Designing a nanobody against arsenate reductase

Our target is arsenate reductase, from a family of enzymes known for reducing arsenate to arsenite.

Here is its sequence: MLKIYGIKNCNSMKKAFDALNAKGLSYEFHDYKKQGIDAKTLQDWLEKIGAETILNKKGTTWRKLSPEQQAFALTSEANLIETIIAQPSLIKRPVLKTSEGYVVGFDEAAYQQLSS

And here is the starting nanobody: QVQLQESGGGLVQAGGSLRLSCTTSGFIFGIELLSWFRQAPGEEREFVGAINWKDGNTYYADSVKGRFTISRDNAKNTFYLQMNSLKTEDTAVYYCAALKVISETPGGTDREWYWGQGTQVTVSS

Here is the predicted structure of the unmutated complex.
Amino acid sequence: MLKIYGIKNCNSMKKAFDALNAKGLSYEFHDYKKQGIDAKTLQDWLEKIGAETILNKKGTTWRKLSPEQQAFALTSEANLIETIIAQPSLIKRPVLKTSEGYVVGFDEAAYQQLSS
Amino acid sequence: QVQLQESGGGLVQAGGSLRLSCTTSGFIFGIELLSWFRQAPGEEREFVGAINWKDGNTYYADSVKGRFTISRDNAKNTFYLQMNSLKTEDTAVYYCAALKVISETPGGTDREWYWGQGTQVTVSS
């Protein structure tokens, strides 16, 4: 079962939904804005994917954090999880969970290879 | 309470190196992070790098990664910022700071930042 995480009205999310729908693939959508994100999910992502891939340091949400908040977030896994739970927009989007692993961001080639 | 004092600032030419020191004294119980920040005139304070008190792992802002290194000498109660390949945009007042855990309860963890007075670093072209 595919699970896609993100924020609904985002260009990369639309591309991902269109690609999944065009292939007739079933998926569950997790909306960060409505559901947030829990610590267990983030722990799994940090272990399997890594903070450098998950954390969107190029977005305005990161740039609006105070330097103290940025220092706090970068200095342990627990602190990063706490920071992201407070502001899930810090996560790159989409995050696609497949039976074989994760695709972070919209990657057309990776989406074309799904279940086919 | 914890006291922090920076030293080692000064004037250096672009491409050069400089090492800042931060000596900690007083009540150091509960320190979670030791960090360097900087502030250039007319700009907001910027995170530079940190060392985690417990595990010694270091972290850096993207703008200084690969050029700056943080280390600690527990015998001297001092941590350092080694700055290499300095650029004119590194000109700033550099502050060392400590983040302390003040209390831990089931309702949350209260933390507080403690700051040094700052030391000027000027990088000339």

The site is mostly helical, comprising target residues P67, E68, A71, F72, L74, T75, N79 and E82, plus S76 in a loop. Numbering runs sequentially along each chain, without an antibody scheme. All structures and binding effects here are computed, and only experiments could confirm them.

Each step makes swaps in the best binder so far, which we call the reference. Initially that is the starting nanobody, which cannot be placed on the target with confidence.

When you put I28T and E104R into the binder, predicted affinity rises. A bound pose emerges, yet neither T28 in CDR1 nor R104 in CDR3 touches the target consistently, so contacts don't explain the gain. Both swaps carry forward.

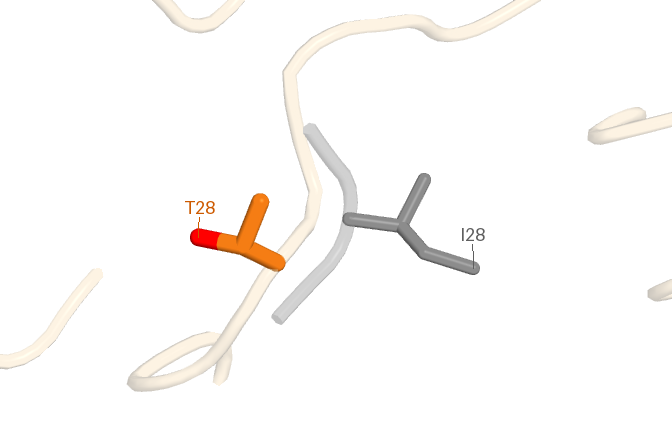
The I28T swap, with no target residue near enough to draw; close-ups show old side chains gray, new ones orange and target residues blue. Throughout, dashed lines are the polar contacts of just the one model drawn; the text follows the consensus of the predictions, so the two can differ.

The outcome of D55T with W113Q is a large gain in predicted binding. In CDR2, D55 has no lasting contact, whereas T55 hydrogen-bonds to the backbone of target T75 and rests against S76. In CDR3, W113 lies against target E68, while Q113 hydrogen-bonds to it, plausibly a better match for a carboxylate.

The pose also shifts. Binder L33 moves from target T75 to A71 and F72, binder N52 settles against T75, and framework F37 leaves target P67 and A71. We can't divide the credit, and both swaps enter the reference.

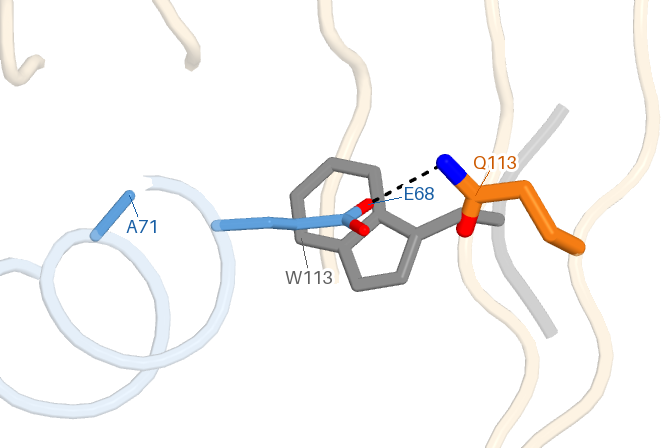
W113Q beside target E68 and A71.

For the K100E, R104P variant, predicted affinity falls sharply, and no reliable pose remains. Both positions are in CDR3. K100 has no steady partner, but R104 now hydrogen-bonds to target N79 and forms a salt bridge with E82. Proline can do neither, which may contribute to the loss.

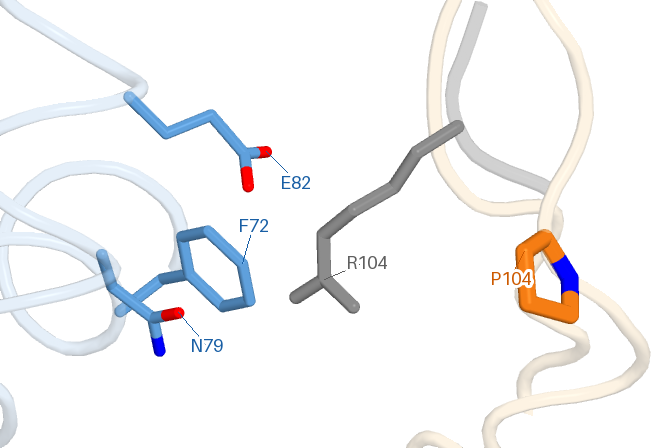
R104P overlaid on the reference pose, with target F72, N79 and E82.

When you put in L33Y and R111F, modelled affinity drops steeply and the placement becomes uncertain. In the reference, L33 of CDR1 sits against target A71 and F72, and R111 of CDR3 also meets F72. Aromatic rings may be the wrong shape for that space.

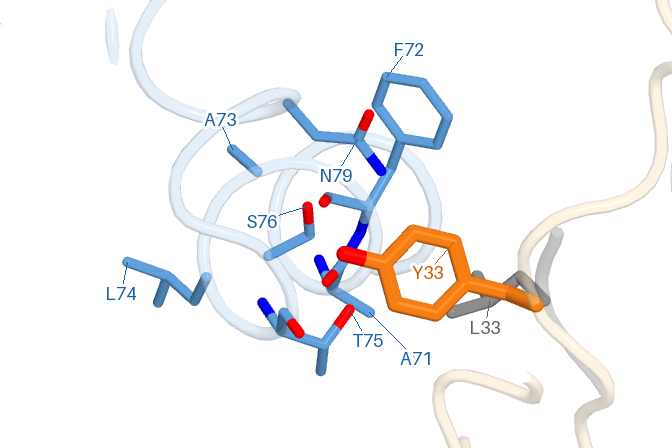
L33Y on the reference pose, with target A71 through S76 and N79.

The outcome of N52K with N57Y is a large predicted loss, with no dependable pose. Both CDR2 asparagines nestle against target T75 and hydrogen-bond to it, N57 through the target's backbone. A long lysine and a bulky tyrosine probably cannot reproduce that geometry.

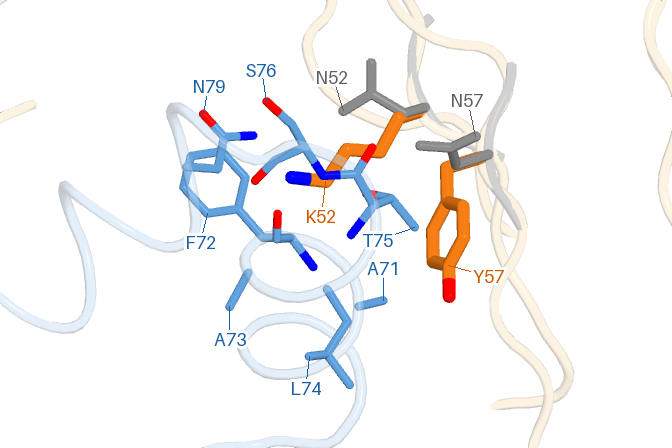
N52K and N57Y on the reference pose, with target A71 through S76 and N79.

For the L33I, R104S variant, computed affinity falls far below the reference, and the pose is unresolved. Isoleucine branches nearer the backbone than leucine, which could disturb the fit against target A71 and F72. Serine cannot replace arginine's salt bridge to target E82.

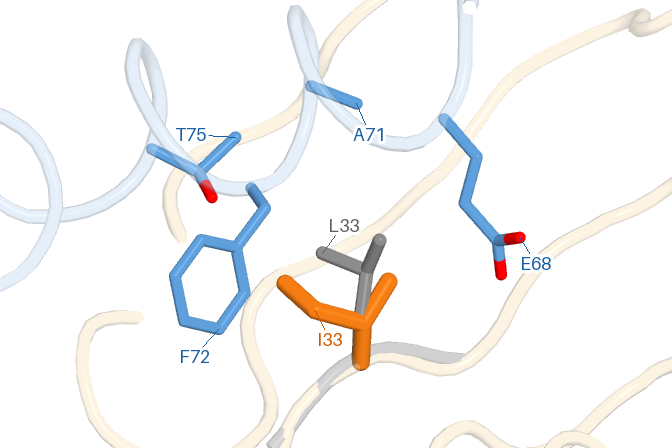
L33I on the reference pose, with target E68, A71, F72 and T75.

When you introduce W53S and Q113W, predicted affinity falls heavily, leaving no clear pose. Restoring tryptophan removes the glutamine that hydrogen-bonds to target E68. W53 has no stable target contact, though it might support the shape of CDR2.

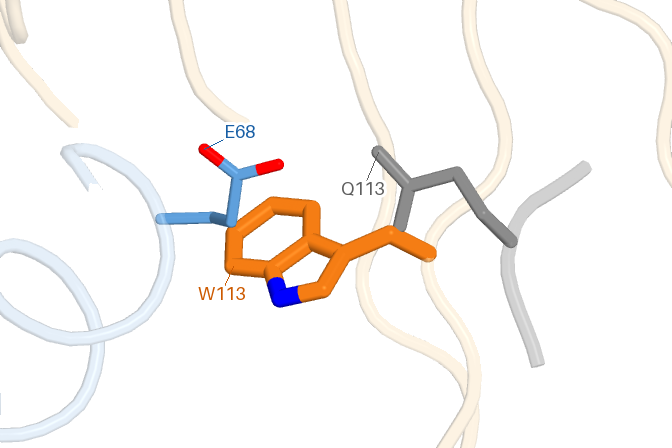
Q113W beside target E68.

The outcome of pairing L33I with Q113W is a loss of predicted binding. This time we get a pose, but a shifted one. I33 touches target F72 and T75 instead of A71 and F72, and W113 leans on target E68 and A71 without glutamine's hydrogen bond. Binder F37 regains target P67 and A71, and binder R45 forms a salt bridge with E68.

Those additions apparently don't compensate, as binder N52 loses its packing against target T75, and binder T55 lets go of T75 and S76. Since this pair retains a pose, R104S and W53S probably contribute to the two preceding, larger losses.

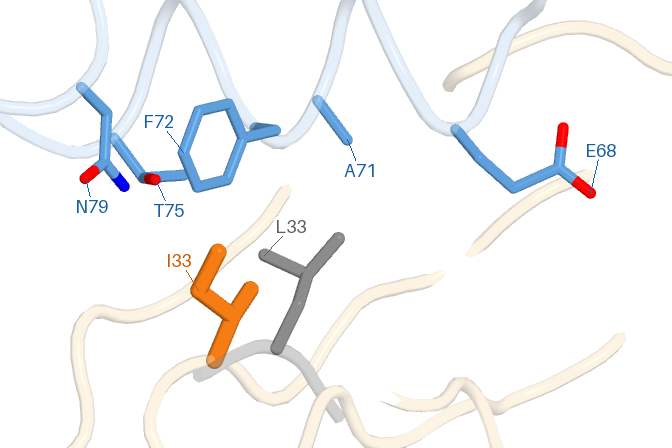
L33I with target E68, A71, F72, T75 and N79.

For the N52W, T55E variant, expected affinity falls sharply, and the binder has no settled position. Both original residues hydrogen-bond to target T75. Tryptophan may crowd that spot, and a charged glutamate cannot donate a hydrogen bond as threonine can.

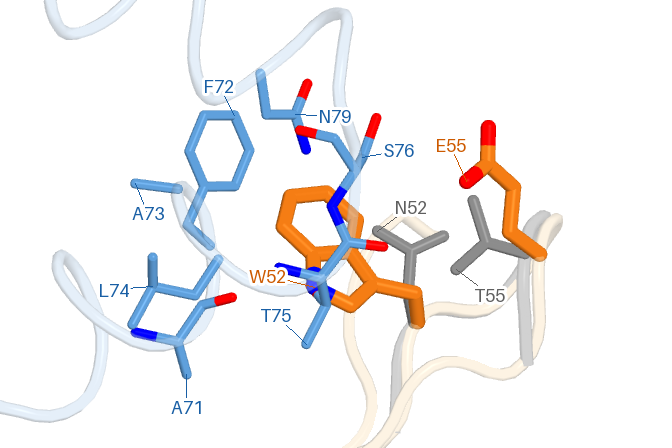
N52W and T55E on the reference pose, with target A71 through S76 and N79.

When you put in N52R and L99V, predicted affinity drops a long way, without a trustworthy pose. Arginine may be too long for asparagine's place against target T75. Valine also shortens a CDR3 side chain that touches target E68, so either swap could matter.

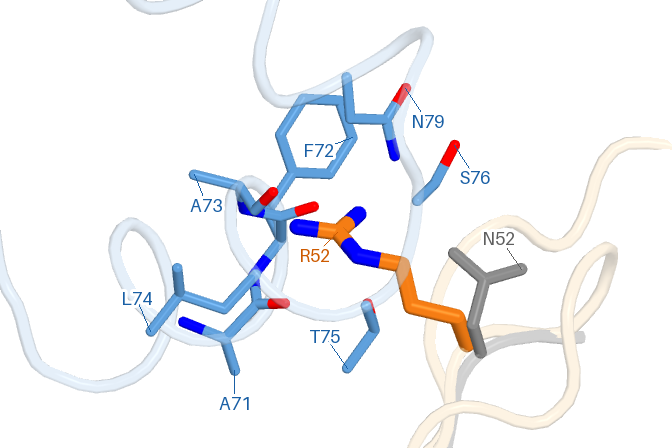
N52R on the reference pose, with target A71 through S76 and N79.

The outcome of L33M with R111Y is a large loss in modelled binding, and no convincing pose. Both swaps replace residues that lie against target F72. Methionine is still hydrophobic, so shape at 33 or charge at 111 may be what is missing.

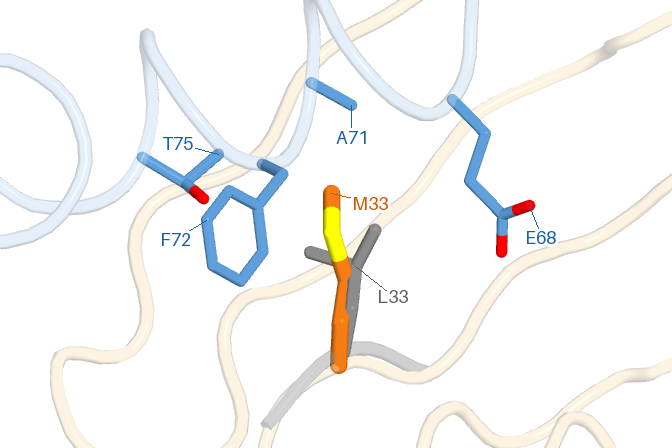
L33M on the reference pose, with target E68, A71, F72 and T75.

For the N52H, R111Y variant, predicted affinity falls steeply, and the placement is again unreliable. Histidine can hydrogen-bond, but its ring may not fit against target T75 as asparagine does. Tyrosine, meanwhile, puts a rigid ring where a flexible arginine meets target F72.

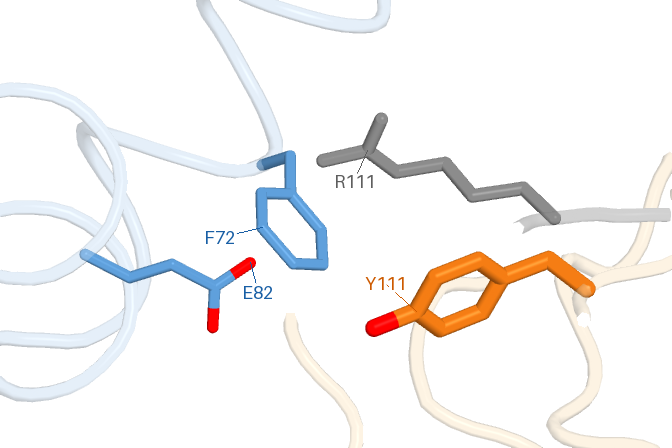
R111Y on the reference pose, with target F72 and E82.

When you introduce L34D and R104P, computed affinity falls greatly, with no well-defined pose. Proline again removes arginine's links to target N79 and E82. L34 in CDR1 makes no regular target contact, but a charge there could unsettle the nanobody's own fold. The reference is still the design from the second step.

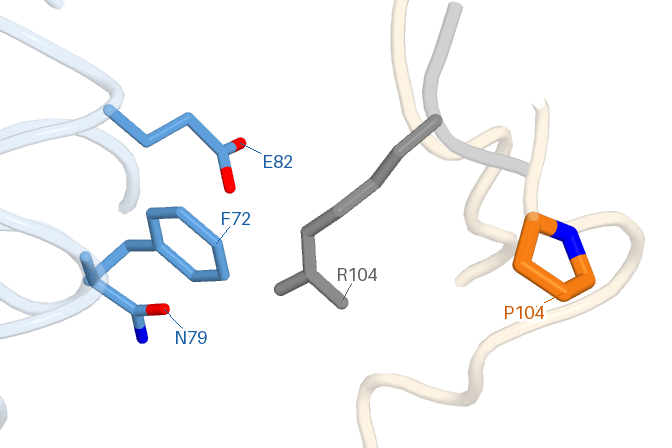
R104P on the reference pose, with target F72, N79 and E82.

The outcome of F29D with Y59E is a gain in predicted binding. Position 29 in CDR1 has no steady contact before or after. In CDR2, Y59 hydrogen-bonds to target Q70 and touches Q70, A71 and L74, whereas E59 lies along A71, L74 and T75.

Elsewhere, binder L99 takes over from V101 against target F72, binder L33 leaves target A71, and binder E32 loses its hydrogen bond to target N79. These exchanges don't clearly explain the gain, but both swaps join the reference.

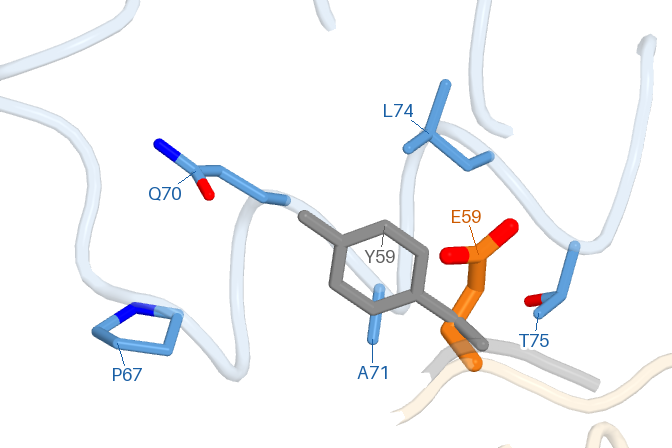
Y59E with target P67, Q70, A71, L74 and T75.

For the E32M, T58I variant, predicted affinity falls far below the new reference, and no secure pose is found. E32 in CDR1 only grazes target F72, and T58 in CDR2 only brushes target T75. Such light contacts don't account for so large a loss.

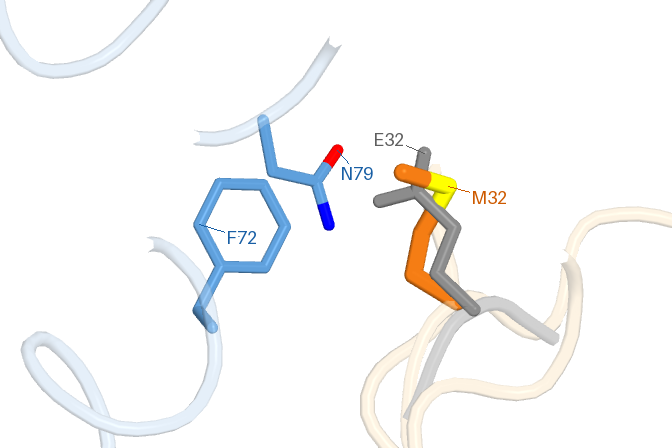
E32M on the reference pose, with target F72 and N79.

So the best design carries I28T, F29D, D55T, Y59E, E104R and W113Q. It is predicted to bind far better than the start, with moderate confidence in its interface.

Here is its sequence: QVQLQESGGGLVQAGGSLRLSCTTSGFTDGIELLSWFRQAPGEEREFVGAINWKTGNTEYADSVKGRFTISRDNAKNTFYLQMNSLKTEDTAVYYCAALKVISRTPGGTDREQYWGQGTQVTVSS

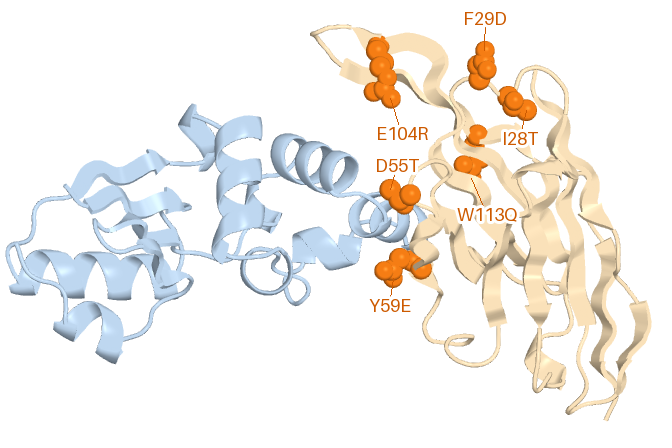
The final complex, with the target pale blue, the binder pale orange and side chains changed from the start as orange spheres.

What does this target want from a binder? The predictions favor compact polar side chains around target T75, where binder N52, T55 and N57 make hydrogen bonds and E59 lies alongside. At target F72 they favor the aliphatic L33 and L99, plus R111, which in the final model also forms a salt bridge with target E82. At target E68 they favor a hydrogen-bonding partner, Q113, supported by the framework aromatics F37 and F47, the latter also covering target P67 and A71.

The predictions also favor keeping binder R104, although it is not among the final contacts. They argue against larger residues at 52, replacing L33, aromatics at 111 and tryptophan at 113. Because every step changes two residues, each of these preferences remains an inference.